A phenylalanine in the target's N-terminal helix sits at the middle of this site, among aliphatic side chains and beside a loop bearing a tryptophan and consecutive prolines. The target is a DUF35 domain-containing protein from Nitrososphaeria, and the binder is an 89-residue helical miniprotein.

Target: MILFDIIINYAEKGILLTTFCFSCKIHIWPPNRYCKFCFNKTGFRKINRKGILLEKSFSNLPDLVGYYGIGEFSGIRLIGSVDQSVLPYDRIRISQVGVKNNKLDLEFSKIEVKRLK

Starting binder: QKKNELEFLLKLLKSASEDQLKILLKKSKILNADNFEKYFEKLEKIFKENDGDESSFKELLIDQIIIDFFFVNGISVEIAIKQVKEVIN

A model of the two together, with the target as the first chain:
């Protein structure tokens, strides 16, 4: 079973796996059977679903109309849909993990920070 | 169904020669065109050092091509099939 099948099958169940290098203790994305730093074989691991939005843009592409962003989670960068009100450098979480057209279909939502006082 | 098209794509890739798979991998590595020969040599070295995959080197190349198609380049399965057919035909 190839890496693509494994990642997509788990994503269809709402679980986002990455490849992970246990020697370097880093997540590897895009998925790769071998770590680009130490060349040891990778395994699979879930990422921390909490991260930060780095960039946001609007897409006019057919079937992809809307706001999309680049978020950083556990040291890797992922693309997902975002609401227009979420701003760069807001704290976000991956609120949905799925598959559309043989691709990851991720949604990000803003994490509301409790205010003191 | 997209699942059936993916199975067809994998059958096409399995029918390709190693040289045809190298052409596909070179195309899919857009940012690495100038360094492709070094990349391929490195990939082959890593495969030999890990002996124990028991997979053919072709299976590793197919895995890399599929990852590039769908996670790096984000193309449709229909476009991927077309690209593979252009190389093997």
């Amino acid at each position: 079973m190839i890496l693509f099948d494994i990642i997509i099958n788990y994503a269809e169940k709402g679980i986002l796996l990455t490849t992970f290098c246990f020697s370097c203790k880093i997540h590897i994305w895009p998925p790769n059977r071998y770590c680009k730093f130490c060349f040891n074989k990778t395994g699979f691991r879930k990422i921390n679903r909490k991260g930060i939005l780095l960039e946001k843009s609007f897409s006019n592409l057919p079937d992809l109309v809307g706001y999309y962003g680049i978020g950083e989670f556990s040291g890797i960068r992922l693309i997902g849909s975002v609401d227009q009100s979420v701003l760069p450098y807001d704290r976000i979480r991956i609120s949905q993990v799925g598959v559309k057209n043989n691709k990851l279909d991720l949604e990000f939502s803003k994490i509301e920070v409790k205010r003191l006082k | 169904q997209k699942k059936n098209e993916l199975e067809f794509l994998l059958k096409l890739l399995k029918s390709a020669s190693e040289d045809q798979l190298k052409i596909l991998l070179k195309k899919s590595k857009i940012l690495n065109a100038d360094n492709f020969e070094k990349y391929f040599e490195k990939l082959e070295k890593i495969f030999k050092e890990n002996d124990g995959d028991e997979s053919s080197f072709k299976e590793l190349l197919i895995d890399q091509i599929i990852i590039d198609f769908f996670f790096v380049n984000g193309i449709s399965v229909e476009i991927a099939i077309k690209q593979v057919k252009e190389v093997i035909n």

All structures and binding effects here are computed rather than measured, and may be mistaken. At the outset, binder helix 4 lies across that phenylalanine, Phe4, while helix 3 covers target Tyr34 and Phe39. Every substitution is in the binder, and each candidate is compared with the current lead.

## Candidate 1: positions 53, 63 and 77

p.Asp53Gln + p.Asp63His + p.Val77Tyr on the target: probable impairment. Binder Asp63 forms a salt bridge with target Arg33 and hydrogen-bonds to the Leu3 backbone; histidine only packs against Ile2. Position 53 stays out of contact, and Tyr77 settles against target Asn102. Losing the carboxylate is the likeliest cause, though it is not isolated.

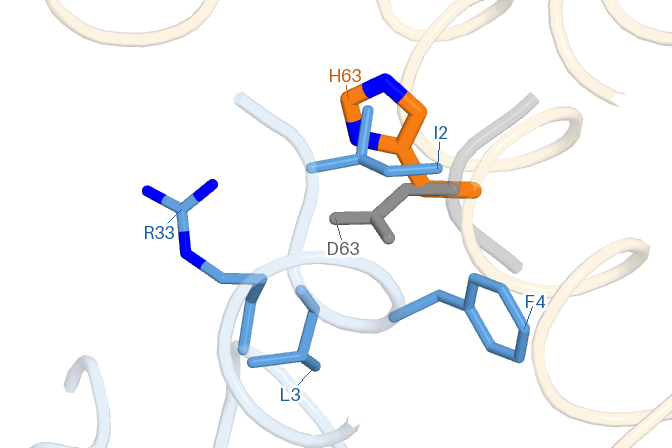
Binder p.Asp63His beside target Ile2, Leu3, Phe4 and Arg33, with the old side chain gray, the new one orange and target residues blue. Only one of the repeated predictions is pictured each time, with dashes for its possible hydrogen bonds; the text goes by what most predictions agree on, which may be fewer bonds.

## Candidate 2: position 10

The helix 1 substitution p.Leu10Ile is predicted to leave binding as it is. Both isomers rest on target Ile2, so this contact seems indifferent to where the side chain branches.

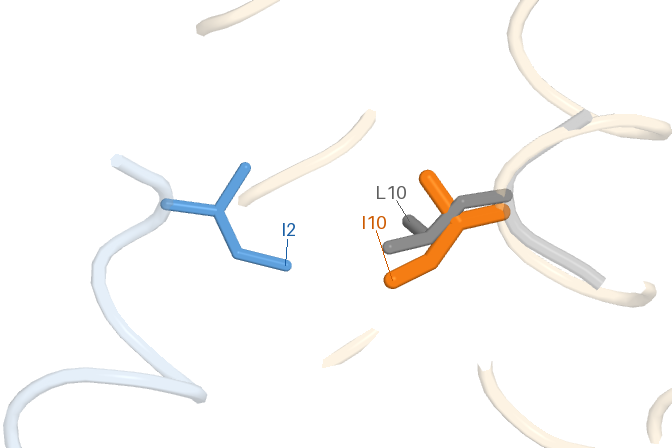
Binder p.Leu10Ile with target Ile2.

## Candidate 3: positions 46, 53 and 67

Carrying p.Ile46Leu + p.Asp53Tyr + p.Ile67Glu, the binder is predicted to interact far more weakly than the current lead, and it cannot be placed reliably. In the lead, Ile46 covers target Tyr34 and Phe39, Asp53 makes no lasting contact, and Ile67 nestles among target Leu3, Phe4 and Pro31. I suspect the cost of burying a charge at 67, but the other changes may contribute.

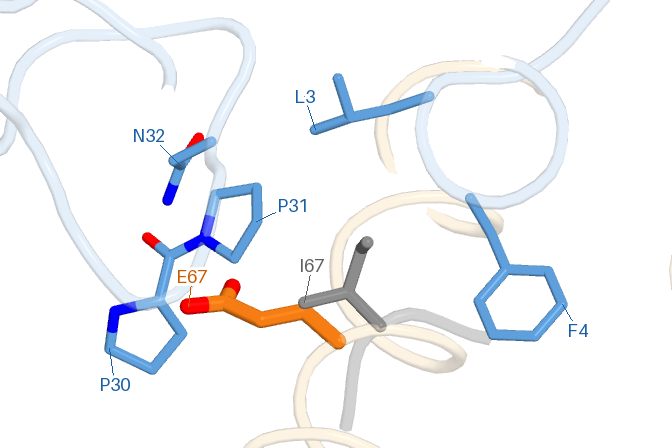
Binder p.Ile67Glu with target Leu3, Phe4, Pro30, Pro31 and Asn32.

## Candidate 4: positions 6, 67 and 71

When p.Leu6Ala + p.Ile67Lys + p.Phe71Leu is introduced, the modelled complex is far weaker, with no trustworthy arrangement. All three original side chains touch target Phe4, and Phe71 also reaches Ile7, Ile8, Trp29 and Pro31. Position 67 has now received both charges in unsuccessful combinations, consistent with a need for a nonpolar residue.

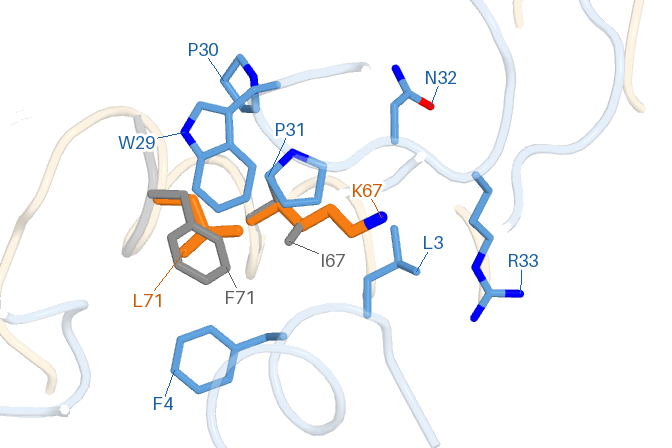
Binder p.Phe71Leu and p.Ile67Lys, laid onto the earlier design's pose, near target Leu3, Phe4, Trp29, Pro31 and Arg33.

## Candidate 5: positions 63, 71 and 74

Predicted effect of p.Asp63Glu + p.Phe71Leu + p.Gly74Gln on target engagement: improved, making this the current lead. Glu63, longer by a methylene, keeps the Arg33 salt bridge and hydrogen-bonds to the backbone of target Ile2 as well as Leu3. Leu71 gives up Pro31 but retains the rest of its hydrophobic patch.

In the loop after helix 4, Gln74 preserves glycine's backbone bond to target Lys103, adds a hydrogen bond to the Ile79 backbone and packs on Leu104. Binder Gln64 also gains a bond to the target Pro31 backbone. The credit cannot be divided, but all three substitutions go forward.

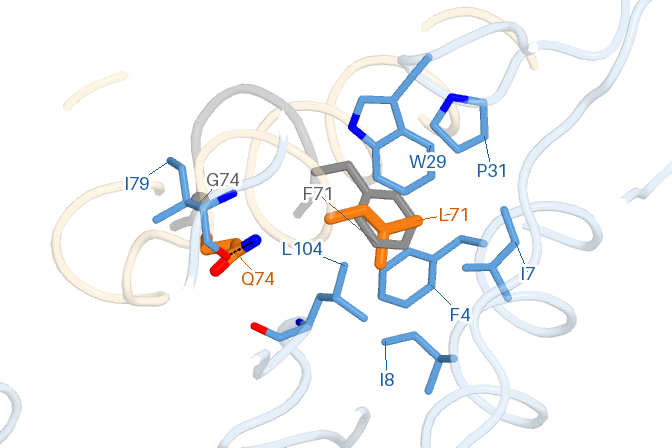
Binder p.Phe71Leu and p.Gly74Gln with target Phe4, Ile7, Ile8, Trp29, Pro31, Ile79 and Leu104.

## Candidate 6: positions 6, 46 and 71

p.Leu6His + p.Ile46Leu + p.Leu71Lys on the target: probable severe impairment, leaving the docking uncertain. Leu6 only grazes target Asn102 in the lead, whereas Leu71 lies against Phe4, Ile7, Ile8 and Trp29, poor company for an ammonium group. Lysine is my main suspect, although Leu46 appears in a second unsuccessful combination and cannot be cleared.

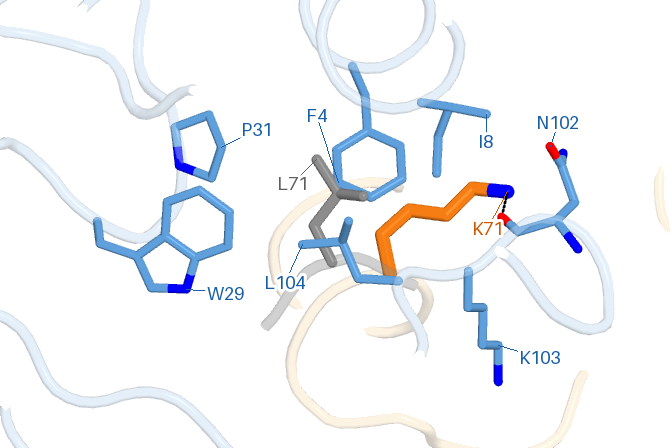
Binder p.Leu71Lys near target Phe4, Ile8, Trp29, Pro31 and Leu104.

## Candidate 7: positions 43, 51 and 66

Spanning helices 3 and 4, p.Leu43Ile + p.Asp51Asn + p.Ile66Val is predicted to weaken binding. Residue 43 moves from target Tyr34 to Phe39, and Asn51 loses aspartate's bonds to Tyr34 and Lys41. The shorter Val66 keeps target Phe4 but trades Met1 for Ile2, while binder Glu63 loses its Ile2 backbone bond. Any of these could matter.

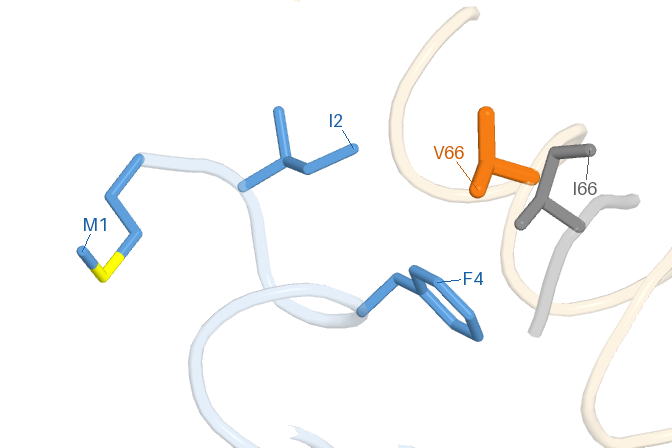
Binder p.Ile66Val with target Met1, Ile2 and Phe4.

## Candidate 8: positions 42, 47 and 67

Carrying p.Lys42Ser + p.Phe47Trp + p.Ile67Val, the binder makes a much weaker predicted interaction than the current lead. Ser42 still touches target Phe39, and Trp47 meets Tyr34 more fully than phenylalanine does. Val67, however, only skims Leu3, Phe4 and Pro31, where isoleucine packs properly. That suggests position 67 needs reach as well as hydrophobicity.

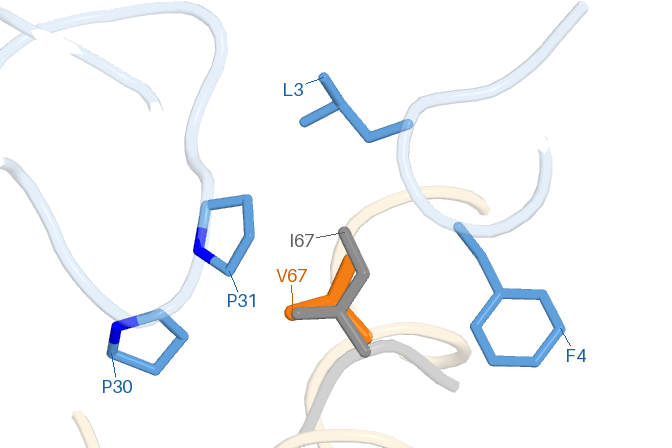
Binder p.Ile67Val with target Leu3, Phe4, Pro30 and Pro31.

## Candidate 9: position 70

When p.Phe70Leu is introduced, the predicted complex is about as tight as before. Leucine keeps target Phe4 but loses the Lys103 contact and the backbone bond to Leu104. The pose shifts, and binder Tyr39 gains contacts with target Asn32 and Tyr34, which may compensate. Phe70 stays.

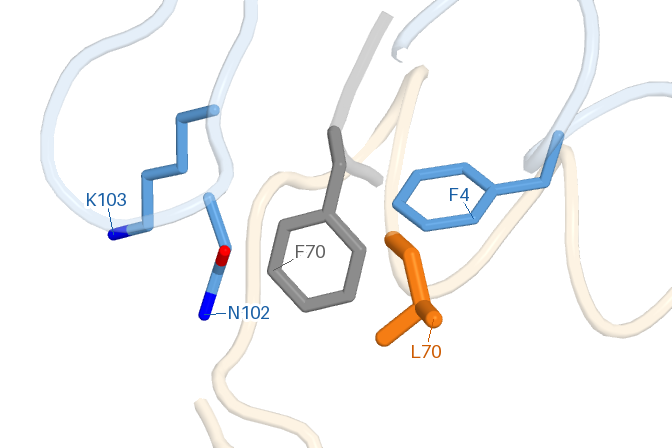
Binder p.Phe70Leu with target Phe4, Asn102 and Lys103.

## Candidate 10: position 6

Predicted effect of p.Leu6Thr on target engagement: comparable to the current lead. Leucine's glancing contact with target Asn102 disappears and threonine makes no replacement, so this helix 1 position appears peripheral.

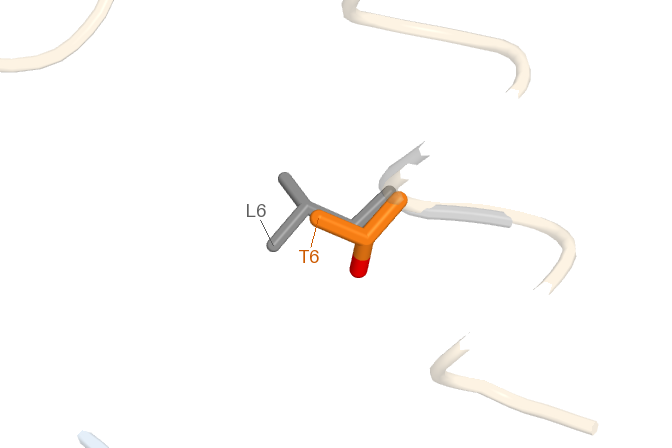
Binder p.Leu6Thr, with the old binder laid onto the new pose and no target residue close enough to draw.

## Candidate 11: position 64

p.Gln64Gly on the target: probably a wash. Binder Gln64 hydrogen-bonds to target Asn32 and the Pro31 backbone, and glycine does neither. Perhaps these bonds do little more than repay the cost of displacing water.

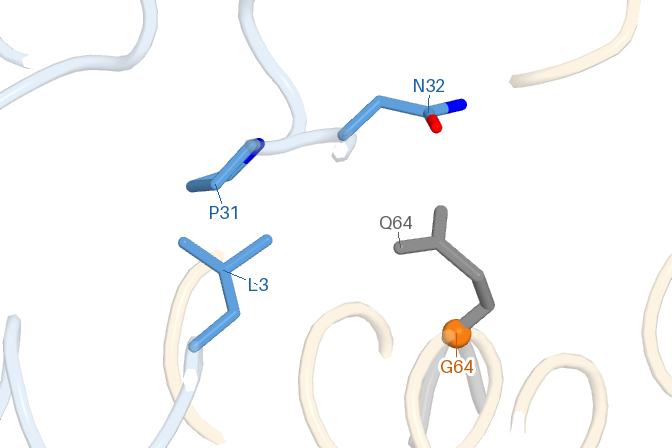
Binder p.Gln64Gly with target Leu3, Pro31 and Asn32.

## Candidate 12: position 47

In helix 3, p.Phe47Val is expected to leave binding unchanged. Valine packs on target Tyr34, which phenylalanine merely brushes, while binder Asp51 loses its bonds to Tyr34 and Lys41. An aromatic ring seems optional here.

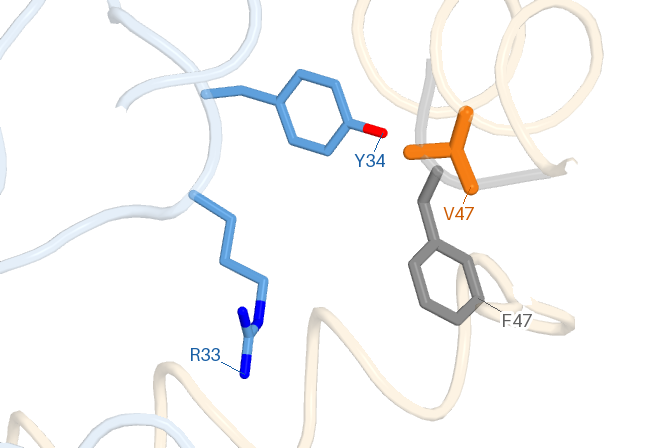
Binder p.Phe47Val with target Arg33 and Tyr34.

## Candidate 13: position 51

Carrying p.Asp51Gly, the binder forms a predicted interaction that roughly matches the current lead's. The hydrogen bond to target Tyr34 and the salt bridge to Lys41 both vanish. Binder Glu63 also loses its Ile2 backbone bond, so neither of these polar losses readily explains candidate 7; attention turns to positions 43 and 66.

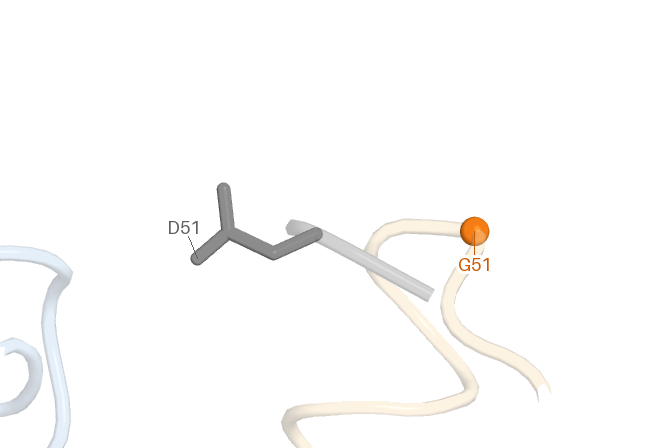
Binder p.Asp51Gly, with the old binder laid onto the new pose and no target residue near enough to show.

## Candidate 14: position 74

When p.Gln74Leu is introduced, the modelled complex is tighter, and this becomes the current lead. Leucine surrenders the hydrogen bond to the target Ile79 backbone, keeps the main-chain bond to Lys103, and packs against Ile79, Lys103 and Leu104. This lone substitution suggests that covering the nonpolar surface of these strands is worth more than glutamine's polar bond.

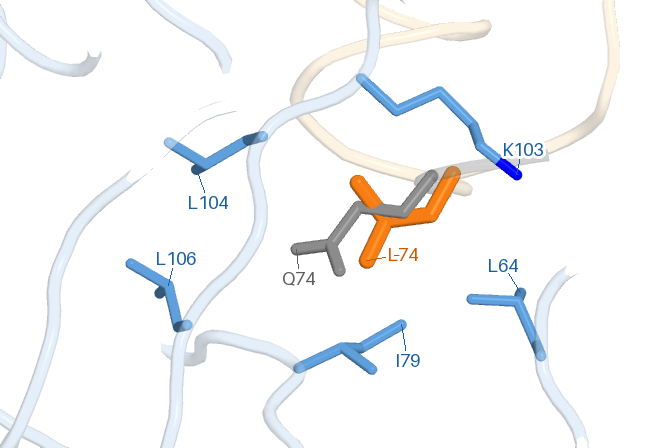
Binder p.Gln74Leu with target Leu64, Ile79, Lys103, Leu104 and Leu106.

## Candidate 15: position 47

Predicted effect of p.Phe47Trp on target engagement: comparable to the current lead. The indole keeps target Tyr34 and extends to Arg33 without evident benefit. Its tolerance here points toward Val67 or Ser42 as the trouble in candidate 8, although the background differs.

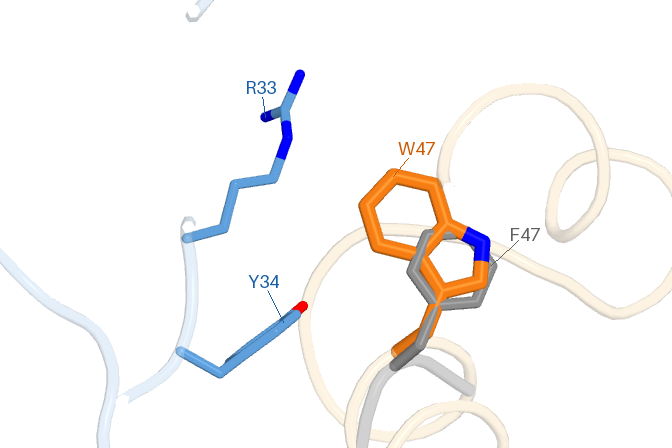
Binder p.Phe47Trp with target Arg33 and Tyr34.

## Candidate 16: positions 37, 69 and 72

p.Glu37Met + p.Phe69Tyr + p.Val72Ile on the target: probable severe impairment. Positions 37 and 69 make no lasting target contact before or after. Ile72 keeps target Pro30 but loses Trp29, and binder Ile30 and Ile46 lose Pro30 and Tyr34, respectively. These modest changes hardly explain so large a drop; disturbed packing within the binder is one possibility.

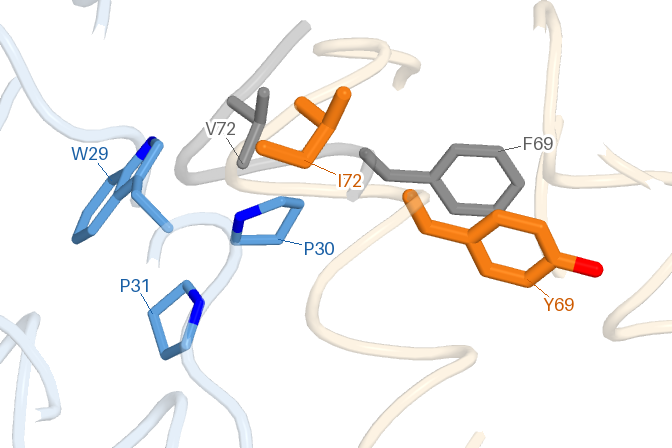
Binder p.Val72Ile and p.Phe69Tyr with target Trp29, Pro30 and Pro31.

## Candidate 17: position 72

At the end of helix 4, p.Val72Ala is predicted to leave binding much as it is. Alanine also keeps target Pro30 and loses Trp29, while binder Leu71 picks up Pro31. Losing Trp29 therefore seems insufficient to explain candidate 16, though isoleucine's extra bulk remains a possible cause.

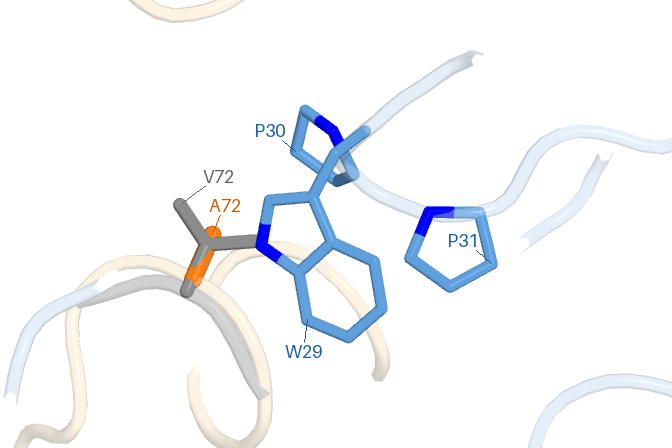
Binder p.Val72Ala with target Trp29, Pro30 and Pro31.

## What the target wants

The best design is candidate 14, which differs from the start by p.Asp63Glu + p.Phe71Leu + p.Gly74Leu. Its interface is modelled with confidence, and it is predicted to bind far better than the starting binder.

Final binder: QKKNELEFLLKLLKSASEDQLKILLKKSKILNADNFEKYFEKLEKIFKENDGDESSFKELLIEQIIIDFFLVNLISVEIAIKQVKEVIN

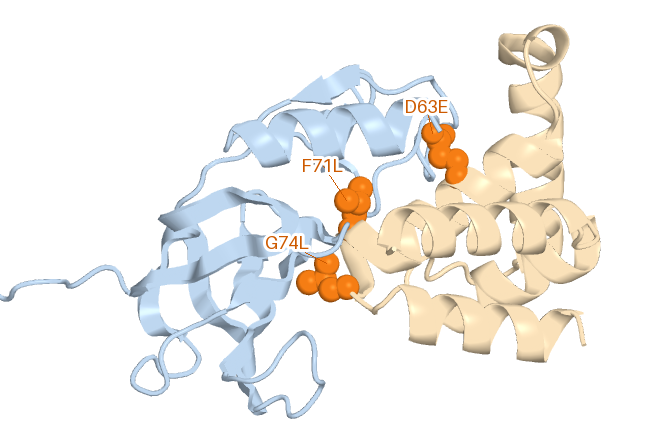
The final complex, with the target pale blue, the binder pale orange and side chains that differ from the start as orange spheres.

The predictions favor a hydrophobic face on helix 4, fitted around target Phe4. Binder position 67 appears to need isoleucine's reach, 71 accepts leucine or phenylalanine, and so does 70. Keeping isoleucine at 66 is prudent. At one end of this face, a carboxylate at 63, glutamate in the best design, pairs with target Arg33 and the N-terminal backbone. At the other, leucine at 74 covers target Ile79 and Leu104, the only predicted gain traced to a single substitution.

Helix 3 supplies nonpolar cover for target Tyr34 and Phe39, with Leu43 and Ile46 best retained and position 47 tolerant of size. Binder positions 6, 51 and 64 can lose their contacts individually at little predicted cost, and 72 can shrink to alanine.

The predictions argue against charge at 67 or 71, valine at 67, histidine at 63, and the combined changes at 37, 69 and 72. Each of these warnings comes from a candidate with several substitutions, so the blame on any one residue remains an inference.